# Computed mutants of a nanobody against a teleost long-chain-fatty-acid–CoA ligase

## Sequences and binding site

The target is a long-chain-fatty-acid–CoA ligase from Teleostei, possibly a single domain of it. Enzymes of this family activate fatty acids by joining them to coenzyme A. The binder is a nanobody, and residues are numbered sequentially along each chain.

Target sequence: MEGENVATNEVTDILITVDCIEEANVYGVKVPGHEGRIGMAAVKLKDGHEFDGSDTYECVKTSLPIYARPRFIRIQNSLALTGTFKKIKAKLAEDGFNPATIHDPLYILDENKGYIPMTQEMYDSISSGRVRL

Starting binder sequence: QVQLVETGGGLVQPGGSLKLSCAASGSIGDDYLLGWYRQAPGKQRELVATMLGSLSRISEDSVKGRFTISRDNAKNTVYLQMNSLKPEDTAVYYCNAVKIWEEDLNYWGQGTQVTVSS

In silico complex, binder last:
């Protein structure tokens, strides 16, 4: 119970029902100009699968309320499970969602298209306040 | 700052019912995962039920069909309806509220004792 975050586990449990997803770590990231944290997931894909942004969005949309849906997804070939769960999530949260510094594939949630590839232009728009999340 | 206070526990005979209440002293928006946990003597605390917005989930198989979680936003209160109680349900029941994405905003109540015995 202590050292366990039940709120993010609820989101993780939904994500791992998606066909292409093997494992997930879910955490909150700070967004410039935003008072709170926004949800993000680091996802390991099943062997032989590619990330399916539309399928993932359909699962998240039907199973989670809007404020609990990860807005960003980061694809990792191997989730780091060495060390404590809290330390792993803290490092992921510190990394944030900037495609200039994160070399893993990044996706952002689009309400019409699902999870689409994150571009530097999208990040810049969010960080400058031109686009509100 | 949120403070949670559980009430409604007590002694009840097998087959009886209780409704636990968890009153919050601060605003709990729909972006909080609400939960009921229980801890029996000599055992680890276990998750019983959760609610995120209007989405509810009974996490413990042994209470499915018997327990229901709900909330009343006007009263800022979360409930656990407990029916067909068994001696195995004897435990201290705890309310929990965690703001999603803000792990440090994690609040626990003091617990309320439920005892099921003839």
């Amino acid at each position: 119970m202590e050292g366990e975050n039940v709120a993010t586990n609820e989101v993780t449990d939904i994500l791992i029902t998606v066909d292409c997803i093997e494992e997930a770590n879910v955490y909150g990231v700070k967004v410039p100009g935003h008072e709170g944290r926004i949800g993000m997931a680091a996802v390991k894909l099943k062997d032989g699968h590619e990330f399916d942004g539309s399928d993932t969005y359909e699962c998240v949309k039907t199973s989670l309320p809007i404020y609990a849906r990860p807005r960003f997804i980061r694809i990792q070939n191997s989730l780091a499970l060495t060390g404590t769960f809290k330390k792993i999530k803290a490092k992921l949260a510190e990394d944030g969602f900037n495609p200039a510094t994160i070399h893993d594939p990044l996706y952002i949630l689009d309400e019409n298209k699902g999870y689409i590839p994150m571009t530097q232009e999208m990040y810049d728009s969010i960080s400058s306040g031109r686009v509100r999340l | 700052q949120v403070q949670l206070v559980e009430t409604g526990g007590g002694l009840v005979q097998p087959g009886g019912s209780l409704k636990l209440s968890c009153a919050a002293s601060g605003s709990i928006g729909d972006d909080y995962l609400l939960g009921w946990y229980r801890q029996a003597p000599g055992k680890q605390r276990e998750l019983v039920a959760t609610m995120l917005g209007s989405l509810s989930r009974i996490s413990e198989d042994s209470v499915k069909g018997r327990f229901t979680i709900s909330r009343d936003n006007a009263k800022n209160t979360v409930y656990l309806q407990m029916n067909s109680l068994k001696p195995e349900d004897t435990a201290v029941y705890y309310c929990n509220a965690v703001k999603i994405w803000e792990e440090d905003l994690n609040y626990w109540g003091q617990g309320t004792q439920v005892t099921v015995s003839s």

All structures and outcomes here are computed: they reflect how good the interface is predicted to be, and no experiment stands behind them.

In the starting model, the nanobody covers a mostly apolar surface edged with charge. Binder Trp101, in CDR3, fills the centre, against target Thr8, Val11, Val26, Tyr27, Gly28, Arg37, Ile38, Gly39 and Ala68, and its side chain hydrogen-bonds to the backbone of target Tyr67. Binder Ile100 lies on target Ala7 and Ala68, and binder Glu102 on Gly36 and Arg37. From CDR1, binder Leu33 meets target Val6, Ala7 and Glu10. From CDR2, binder Leu52 covers target Pro65 and Tyr67, while Arg57 pairs with the acids Glu10 and Asp13.

Each mutant below is compared with the template, the best design up to that point.

## Arg57Phe

Arg57Phe in CDR2 of the binder is predicted to weaken binding to the target. The template is unchanged. Arg57 forms salt bridges with target Glu10 and Asp13, whereas Phe57 has no reliably modelled position. The likely reason is charge: an aromatic ring cannot replace a cation between two acids.

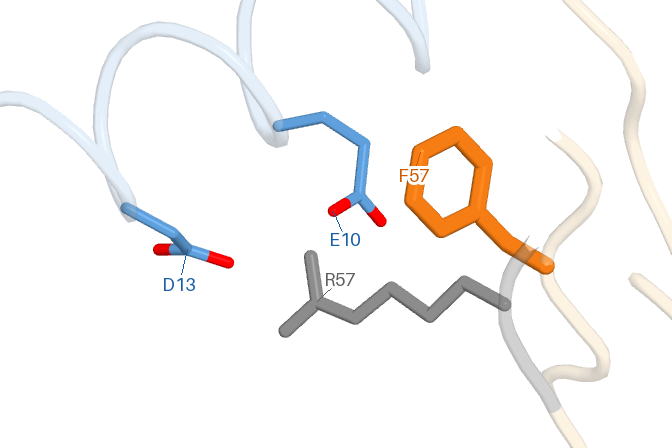
Close-up of Arg57Phe near target Glu10 and Asp13, with the old side chain in gray, the new one in orange and the target's residues in blue. Dashes in these pictures mark polar contacts in a single prediction; only those that persist from model to model count as bonds in the text.

## Glu103Asp

Glu103Asp, in CDR3, is expected to leave binding about as it is, so the template stays. Glu103 rests on target Asn5; Asp103 sits against target Glu4 instead. Nearby, binder Leu47 gains contact with Val6, and binder Val98 with Gly3 and Glu4. The change shortens the side chain but keeps its negative charge, which may be why so little is predicted to change.

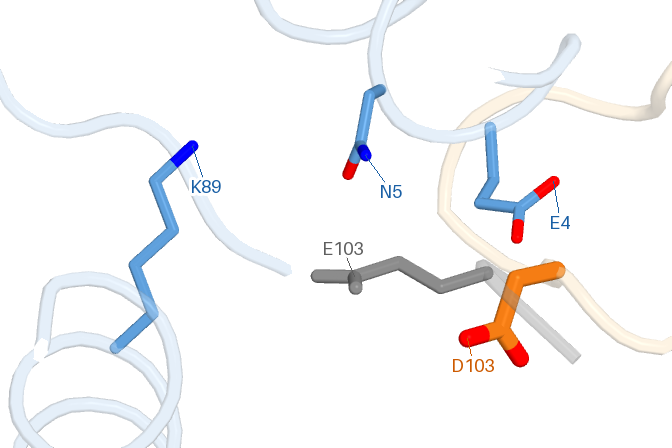
Close-up of Glu103Asp with target Glu4, Asn5 and Lys89.

## Leu52Asp

Leu52Asp, in CDR2, probably impairs binding in the computed ranking, and by a wide margin. The template is kept. Leu52 lies against target Pro65 and Tyr67, and no dependable position is predicted for Asp52. A charged side chain is a poor substitute for an apolar one on this surface, which plausibly accounts for the large loss.

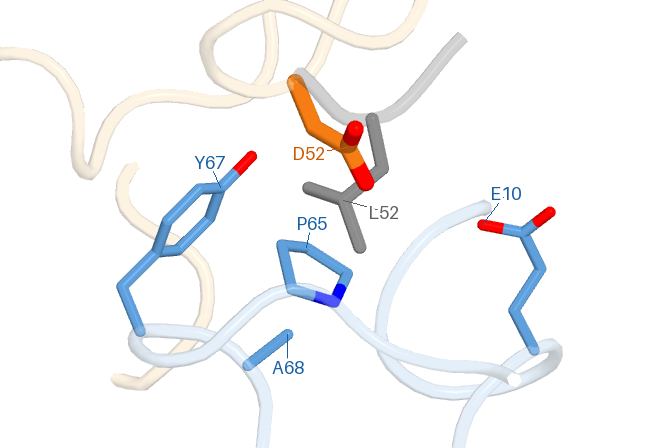
Close-up of Leu52Asp with target Glu10, Pro65, Tyr67 and Ala68.

## Arg57Met

Arg57Met in CDR2 of the binder is predicted to weaken binding to the target, and the template does not change. The salt bridges from Arg57 to target Glu10 and Asp13 are again at stake, and Met57 is not placed with confidence. Methionine is long and flexible but uncharged, so the lost charge pairing is again the likely cause.

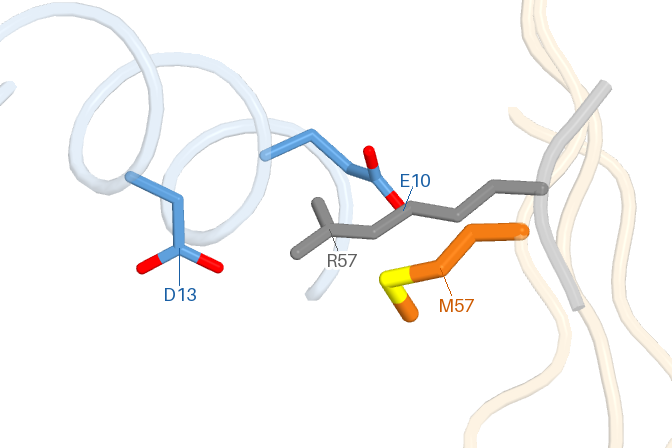
Close-up of Arg57Met with target Glu10 and Asp13.

## Leu33Ile, Val98Thr and Trp101Met

The combination of Leu33Ile in CDR1 with Val98Thr and Trp101Met in CDR3 is expected to weaken binding. The template stays in place. Leu33 touches target Val6, Ala7 and Glu10, Val98 only grazes Asn5 and Ala7, and Trp101 makes the broad central contact. None of the three replacements is modelled reliably. Trp101 has the most contact to lose, and methionine lacks its large aromatic surface, but the mutant cannot show which change does the damage.

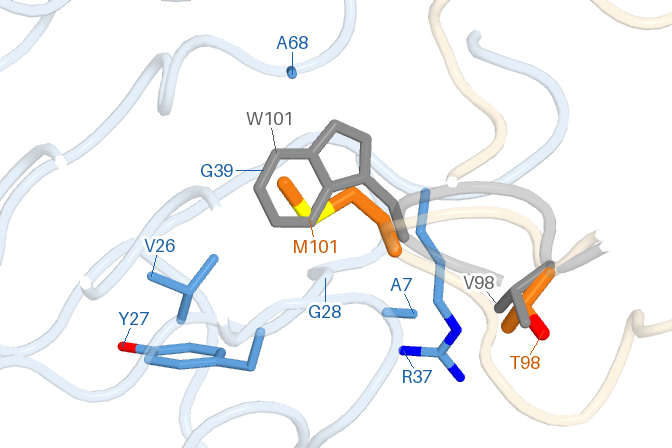
Close-up of Trp101Met and Val98Thr with target Ala7, Val26, Tyr27, Gly28, Arg37, Gly39 and Ala68.

## Glu103His

Glu103His, in CDR3, is predicted to improve binding, and this mutant becomes the template. Glu103 rests on target Asn5, while His103 sits against target Glu4. The whole pose also shifts: binder Arg45 forms a salt bridge with target Glu2, Leu47 reaches Val6 and Val98 reaches Gly3. Removing a negative charge beside acidic Glu4 may help. That also fits Glu103Asp, which keeps the charge and brings no predicted gain.

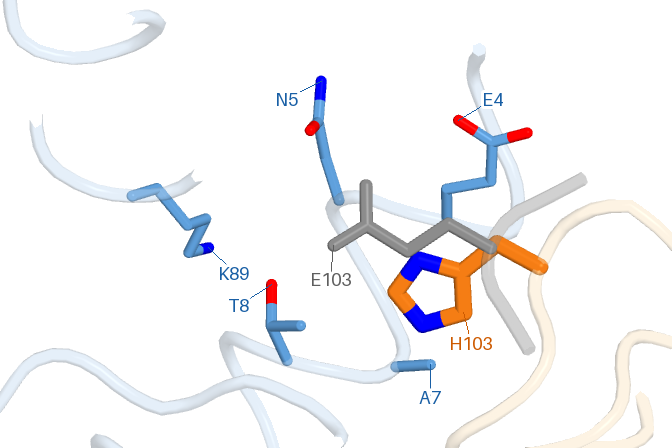
Close-up of Glu103His with target Glu4, Asn5, Ala7, Thr8 and Lys89.

## Leu33Met and Val98Ala

Leu33Met in CDR1 and Val98Ala in CDR3 of the binder are together predicted to weaken binding to the target. The template is retained. Leu33 lies on target Val6 and Ala7; Met33 keeps Ala7, loses Val6 and picks up Glu10. Val98 lies on target Gly3, but the smaller Ala98 makes only slight contact with Asn5. The pose moves as well. Asp30 and Lys99 gain backbone hydrogen bonds to target Tyr67 and Asn5, and Leu52 contacts Tyr67, but the Arg45 salt bridge to Glu2 and the contact of His103 with Glu4 disappear. The two changes cannot be separated.

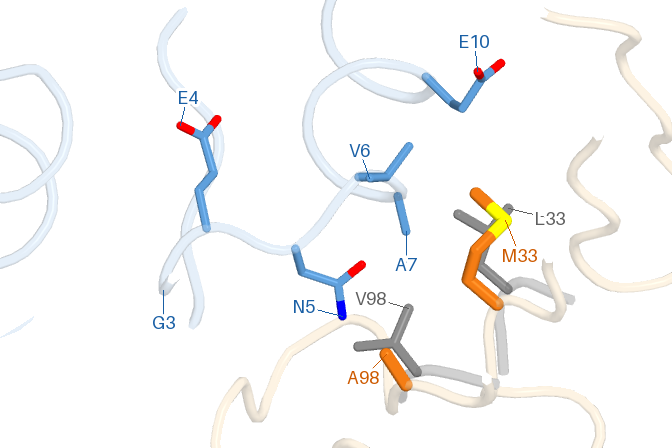
Close-up of Leu33Met and Val98Ala with target Gly3, Glu4, Asn5, Val6, Ala7 and Glu10.

## Glu102Asp

Glu102Asp, in CDR3, is expected to improve binding, and the template now carries Asp102 along with His103. Both Glu102 and Asp102 lie against target Arg37 and form a salt bridge with it, so the essential charge pairing is preserved. Elsewhere, binder Ile100 gains target Val11 and His103 gains Ala7. The shorter acid may let CDR3 settle more closely, though the contacts at position 102 itself do not explain the gain.

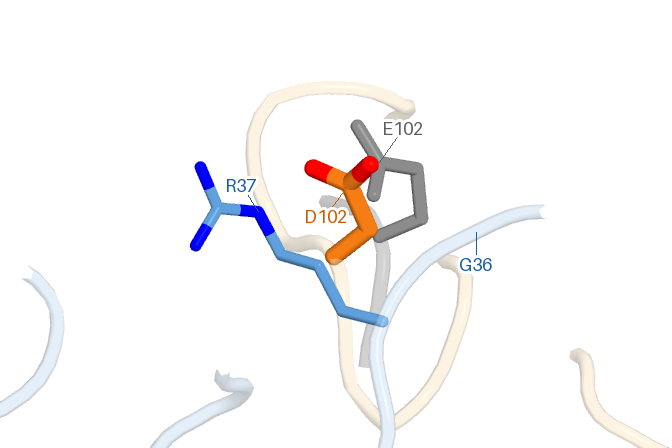
Close-up of Glu102Asp with target Gly36 and Arg37.

## Gly53Pro

Gly53Pro, in CDR2, probably impairs binding severely, as far as the model can predict, and the template stands. Gly53 has only marginal contact with target Tyr67, while Pro53 lies firmly against it. Binder Val98 also gains Glu4. Against this, Leu33 loses Glu10, Arg45 loses its salt bridge to Glu2 and Ile100 loses Val11. Adding bulk where glycine has no side chain may disturb the fit of the surrounding loops, so that one new contact costs several others.

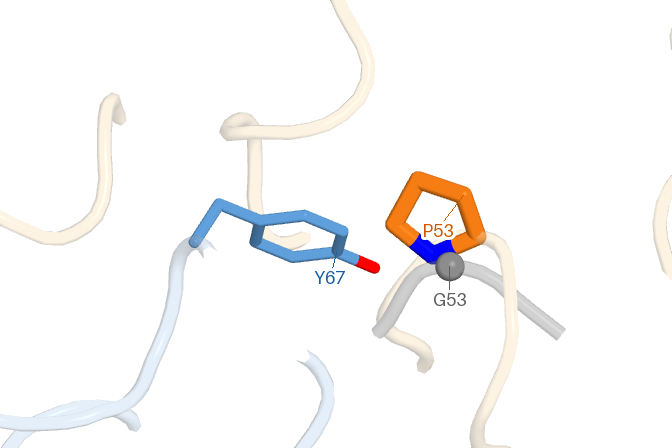
Close-up of Gly53Pro with target Tyr67.

## Asn96Val, Trp101Gln and His103Arg

Asn96Val, Trp101Gln and His103Arg, all in CDR3 of the binder, are together predicted to weaken binding to the target by a wide margin. The template is not replaced. Asn96 hardly meets target Gly3, His103 lies on Glu4 and Ala7, and Trp101 again fills the centre, now reaching Pro70 too. None of the new side chains has a trustworthy predicted position. Glutamine is polar and lacks the aromatic surface of tryptophan, a plausible contributor, but the three changes come as a set and the blame cannot be assigned.

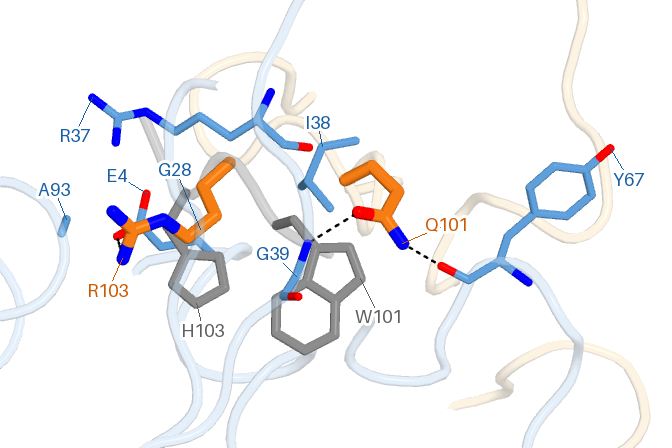
Close-up of Trp101Gln and His103Arg with target Glu4, Gly28, Arg37, Ile38, Gly39, Tyr67 and Ala93.

## Ile100Gln

Ile100Gln, in CDR3, is expected to weaken binding, so the template remains. Ile100 lies on target Ala7 and Val11. Gln100 keeps Ala7, adds Ala68 and hydrogen-bonds through its side chain to the backbone of Ala7, but loses Val11. The salt bridge between binder Arg45 and target Glu2 also goes, as does the contact of His103 with Ala7. A polar side chain probably suits these apolar neighbours less well, even with a new hydrogen bond.

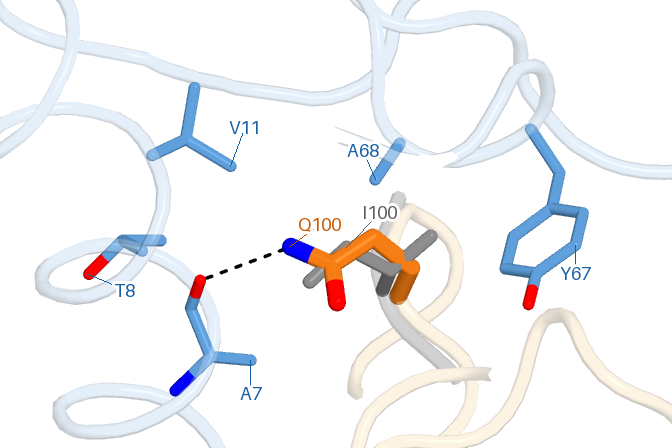
Close-up of Ile100Gln with target Ala7, Thr8, Val11, Tyr67 and Ala68.

## Gly53Leu

Gly53Leu, in CDR2, probably impairs binding, with a large predicted loss. The template is unaltered. Gly53 scarcely meets target Tyr67, whereas Leu53 covers both Pro65 and Tyr67. Asp30 gains a backbone hydrogen bond to Tyr67 and Thr50 gains Val6, while the Arg45 salt bridge to Glu2 and the contact of His103 with Ala7 are lost. As with proline, extra contact at position 53 does not bring a better prediction, and the added bulk is the likely problem.

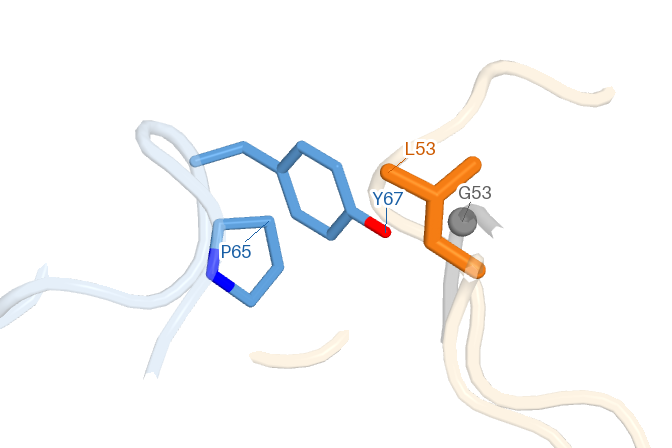
Close-up of Gly53Leu with target Pro65 and Tyr67.

## Leu33His

Leu33His in CDR1 of the binder is predicted to strengthen binding to the target, and His33 joins the template. Leu33 lies on target Val6, Ala7 and Glu10. His33 keeps all three contacts and adds a hydrogen bond to Glu10. Binder Val98 gains Glu4, while His103 loses Ala7. Histidine probably suits this spot because it can cover apolar neighbours and still offer a polar group to the acid.

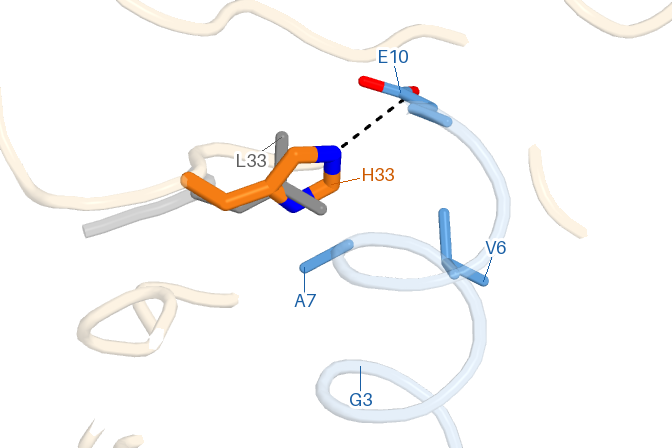
Close-up of Leu33His with target Gly3, Val6, Ala7 and Glu10.

## Arg57Phe in the His33 template

Arg57Phe, repeated in the newer template, is expected to weaken binding strongly. The template keeps Arg57. Here Arg57 lies against target Glu10 and forms a salt bridge with Asp13. Phe57 retains the contact with Glu10 but has no charge to offer Asp13, and that loss is the probable reason.

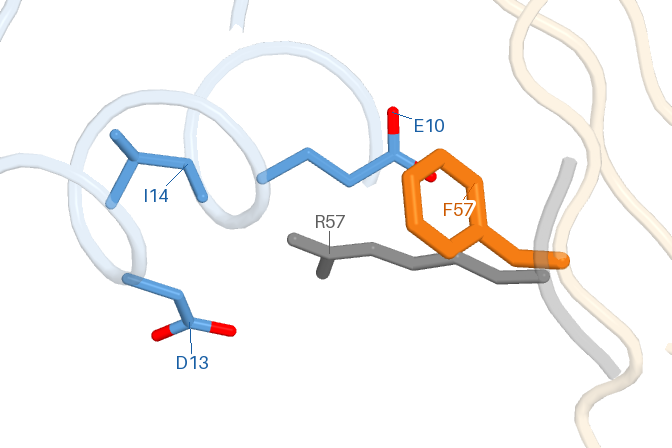
Close-up of Arg57Phe with target Glu10, Asp13 and Ile14.

## Ile58Asn and Leu105Tyr

Ile58Asn in CDR2 and Leu105Tyr in CDR3 are together predicted to improve binding, and both enter the template. Ile58 has no lasting contact with the target, and Asn58 only skims Glu10. Neither Leu105 nor Tyr105 has a lasting contact either. Elsewhere, binder Ile100 gains target Ala68. These contacts do not explain the gain, and the share of each change is unknown.

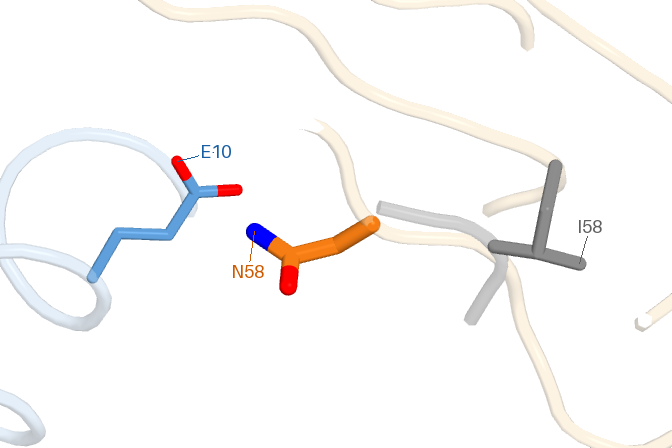
Close-up of Ile58Asn with target Glu10.

## Ser56Pro, Arg57Phe and Asp104Glu

Ser56Pro and Arg57Phe in CDR2, with Asp104Glu in CDR3 of the binder, are together predicted to strengthen binding to the target, and the template takes up all three. Ser56 barely meets target Ser63, and Pro56 makes no steady contact. Position 104 has none before or after. Arg57 no longer holds a steady contact in this template, while Phe57 lies on target Glu10, Ile14 and Leu64. Asp102 gains a salt bridge with Arg37; His33 loses its packing on Glu10, and Ile100 loses Ala7. Phe57 may succeed here because there is no longer a salt bridge to give up, but its partners could matter as much.

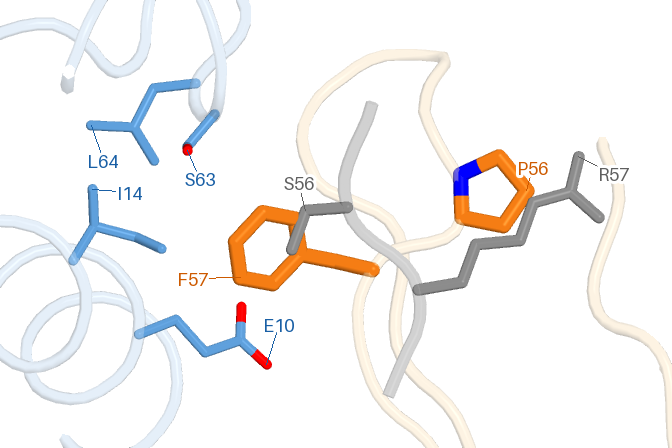
Close-up of Arg57Phe and Ser56Pro with target Glu10, Ile14, Ser63 and Leu64.

## Final design

The last template is the best design overall, and is predicted to bind far better than the starting one. It carries His33, Pro56, Phe57, Asn58, Asp102, His103, Glu104 and Tyr105.

Final binder sequence: QVQLVETGGGLVQPGGSLKLSCAASGSIGDDYHLGWYRQAPGKQRELVATMLGSLPFNSEDSVKGRFTISRDNAKNTVYLQMNSLKPEDTAVYYCNAVKIWDHEYNYWGQGTQVTVSS

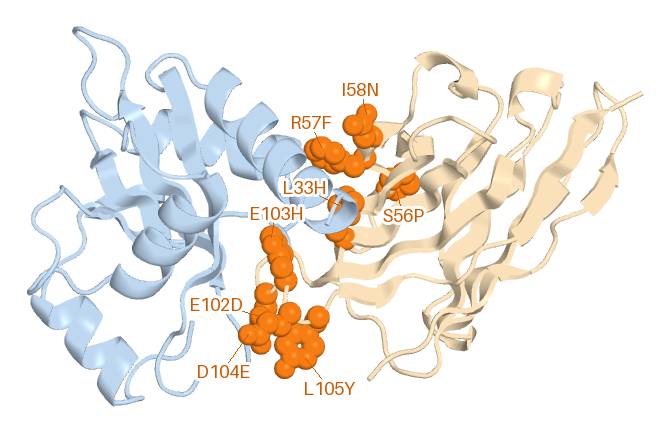
The whole final complex, with the target in pale blue, the binder in pale orange and the side chains that differ from the start as orange spheres.

## What this target wants from a binder

The predictions favor a large aromatic side chain at the centre. Trp101 spans target Val11, Val26 to Gly28 and Arg37 to Gly39, and both mutants that lack it fare worse, though always with other changes present. Beside it, position 100 favors an apolar side chain such as isoleucine over glutamine, and position 52 favors leucine over a charged aspartate, against target Pro65 and Ala68.

Around this core, charge should match. Position 102 calls for an acid facing target Arg37, with aspartate preferred to glutamate. Near target Glu4, histidine at 103 is preferred to either acid; arginine is unresolved, having been tried only in a losing combination. At position 33, histidine meets both the apolar residues and Glu10, while isoleucine and methionine appear only in losing combinations.

Position 53 should stay glycine, since both proline and leucine are strongly disfavored. Position 57 depends on context: losing arginine is costly while it pairs with Glu10 or Asp13, and phenylalanine is favored only alongside Pro56 and Glu104. The main things to avoid are polar or charged side chains on the apolar core, bulk at position 53, and giving up a salt bridge without a replacement.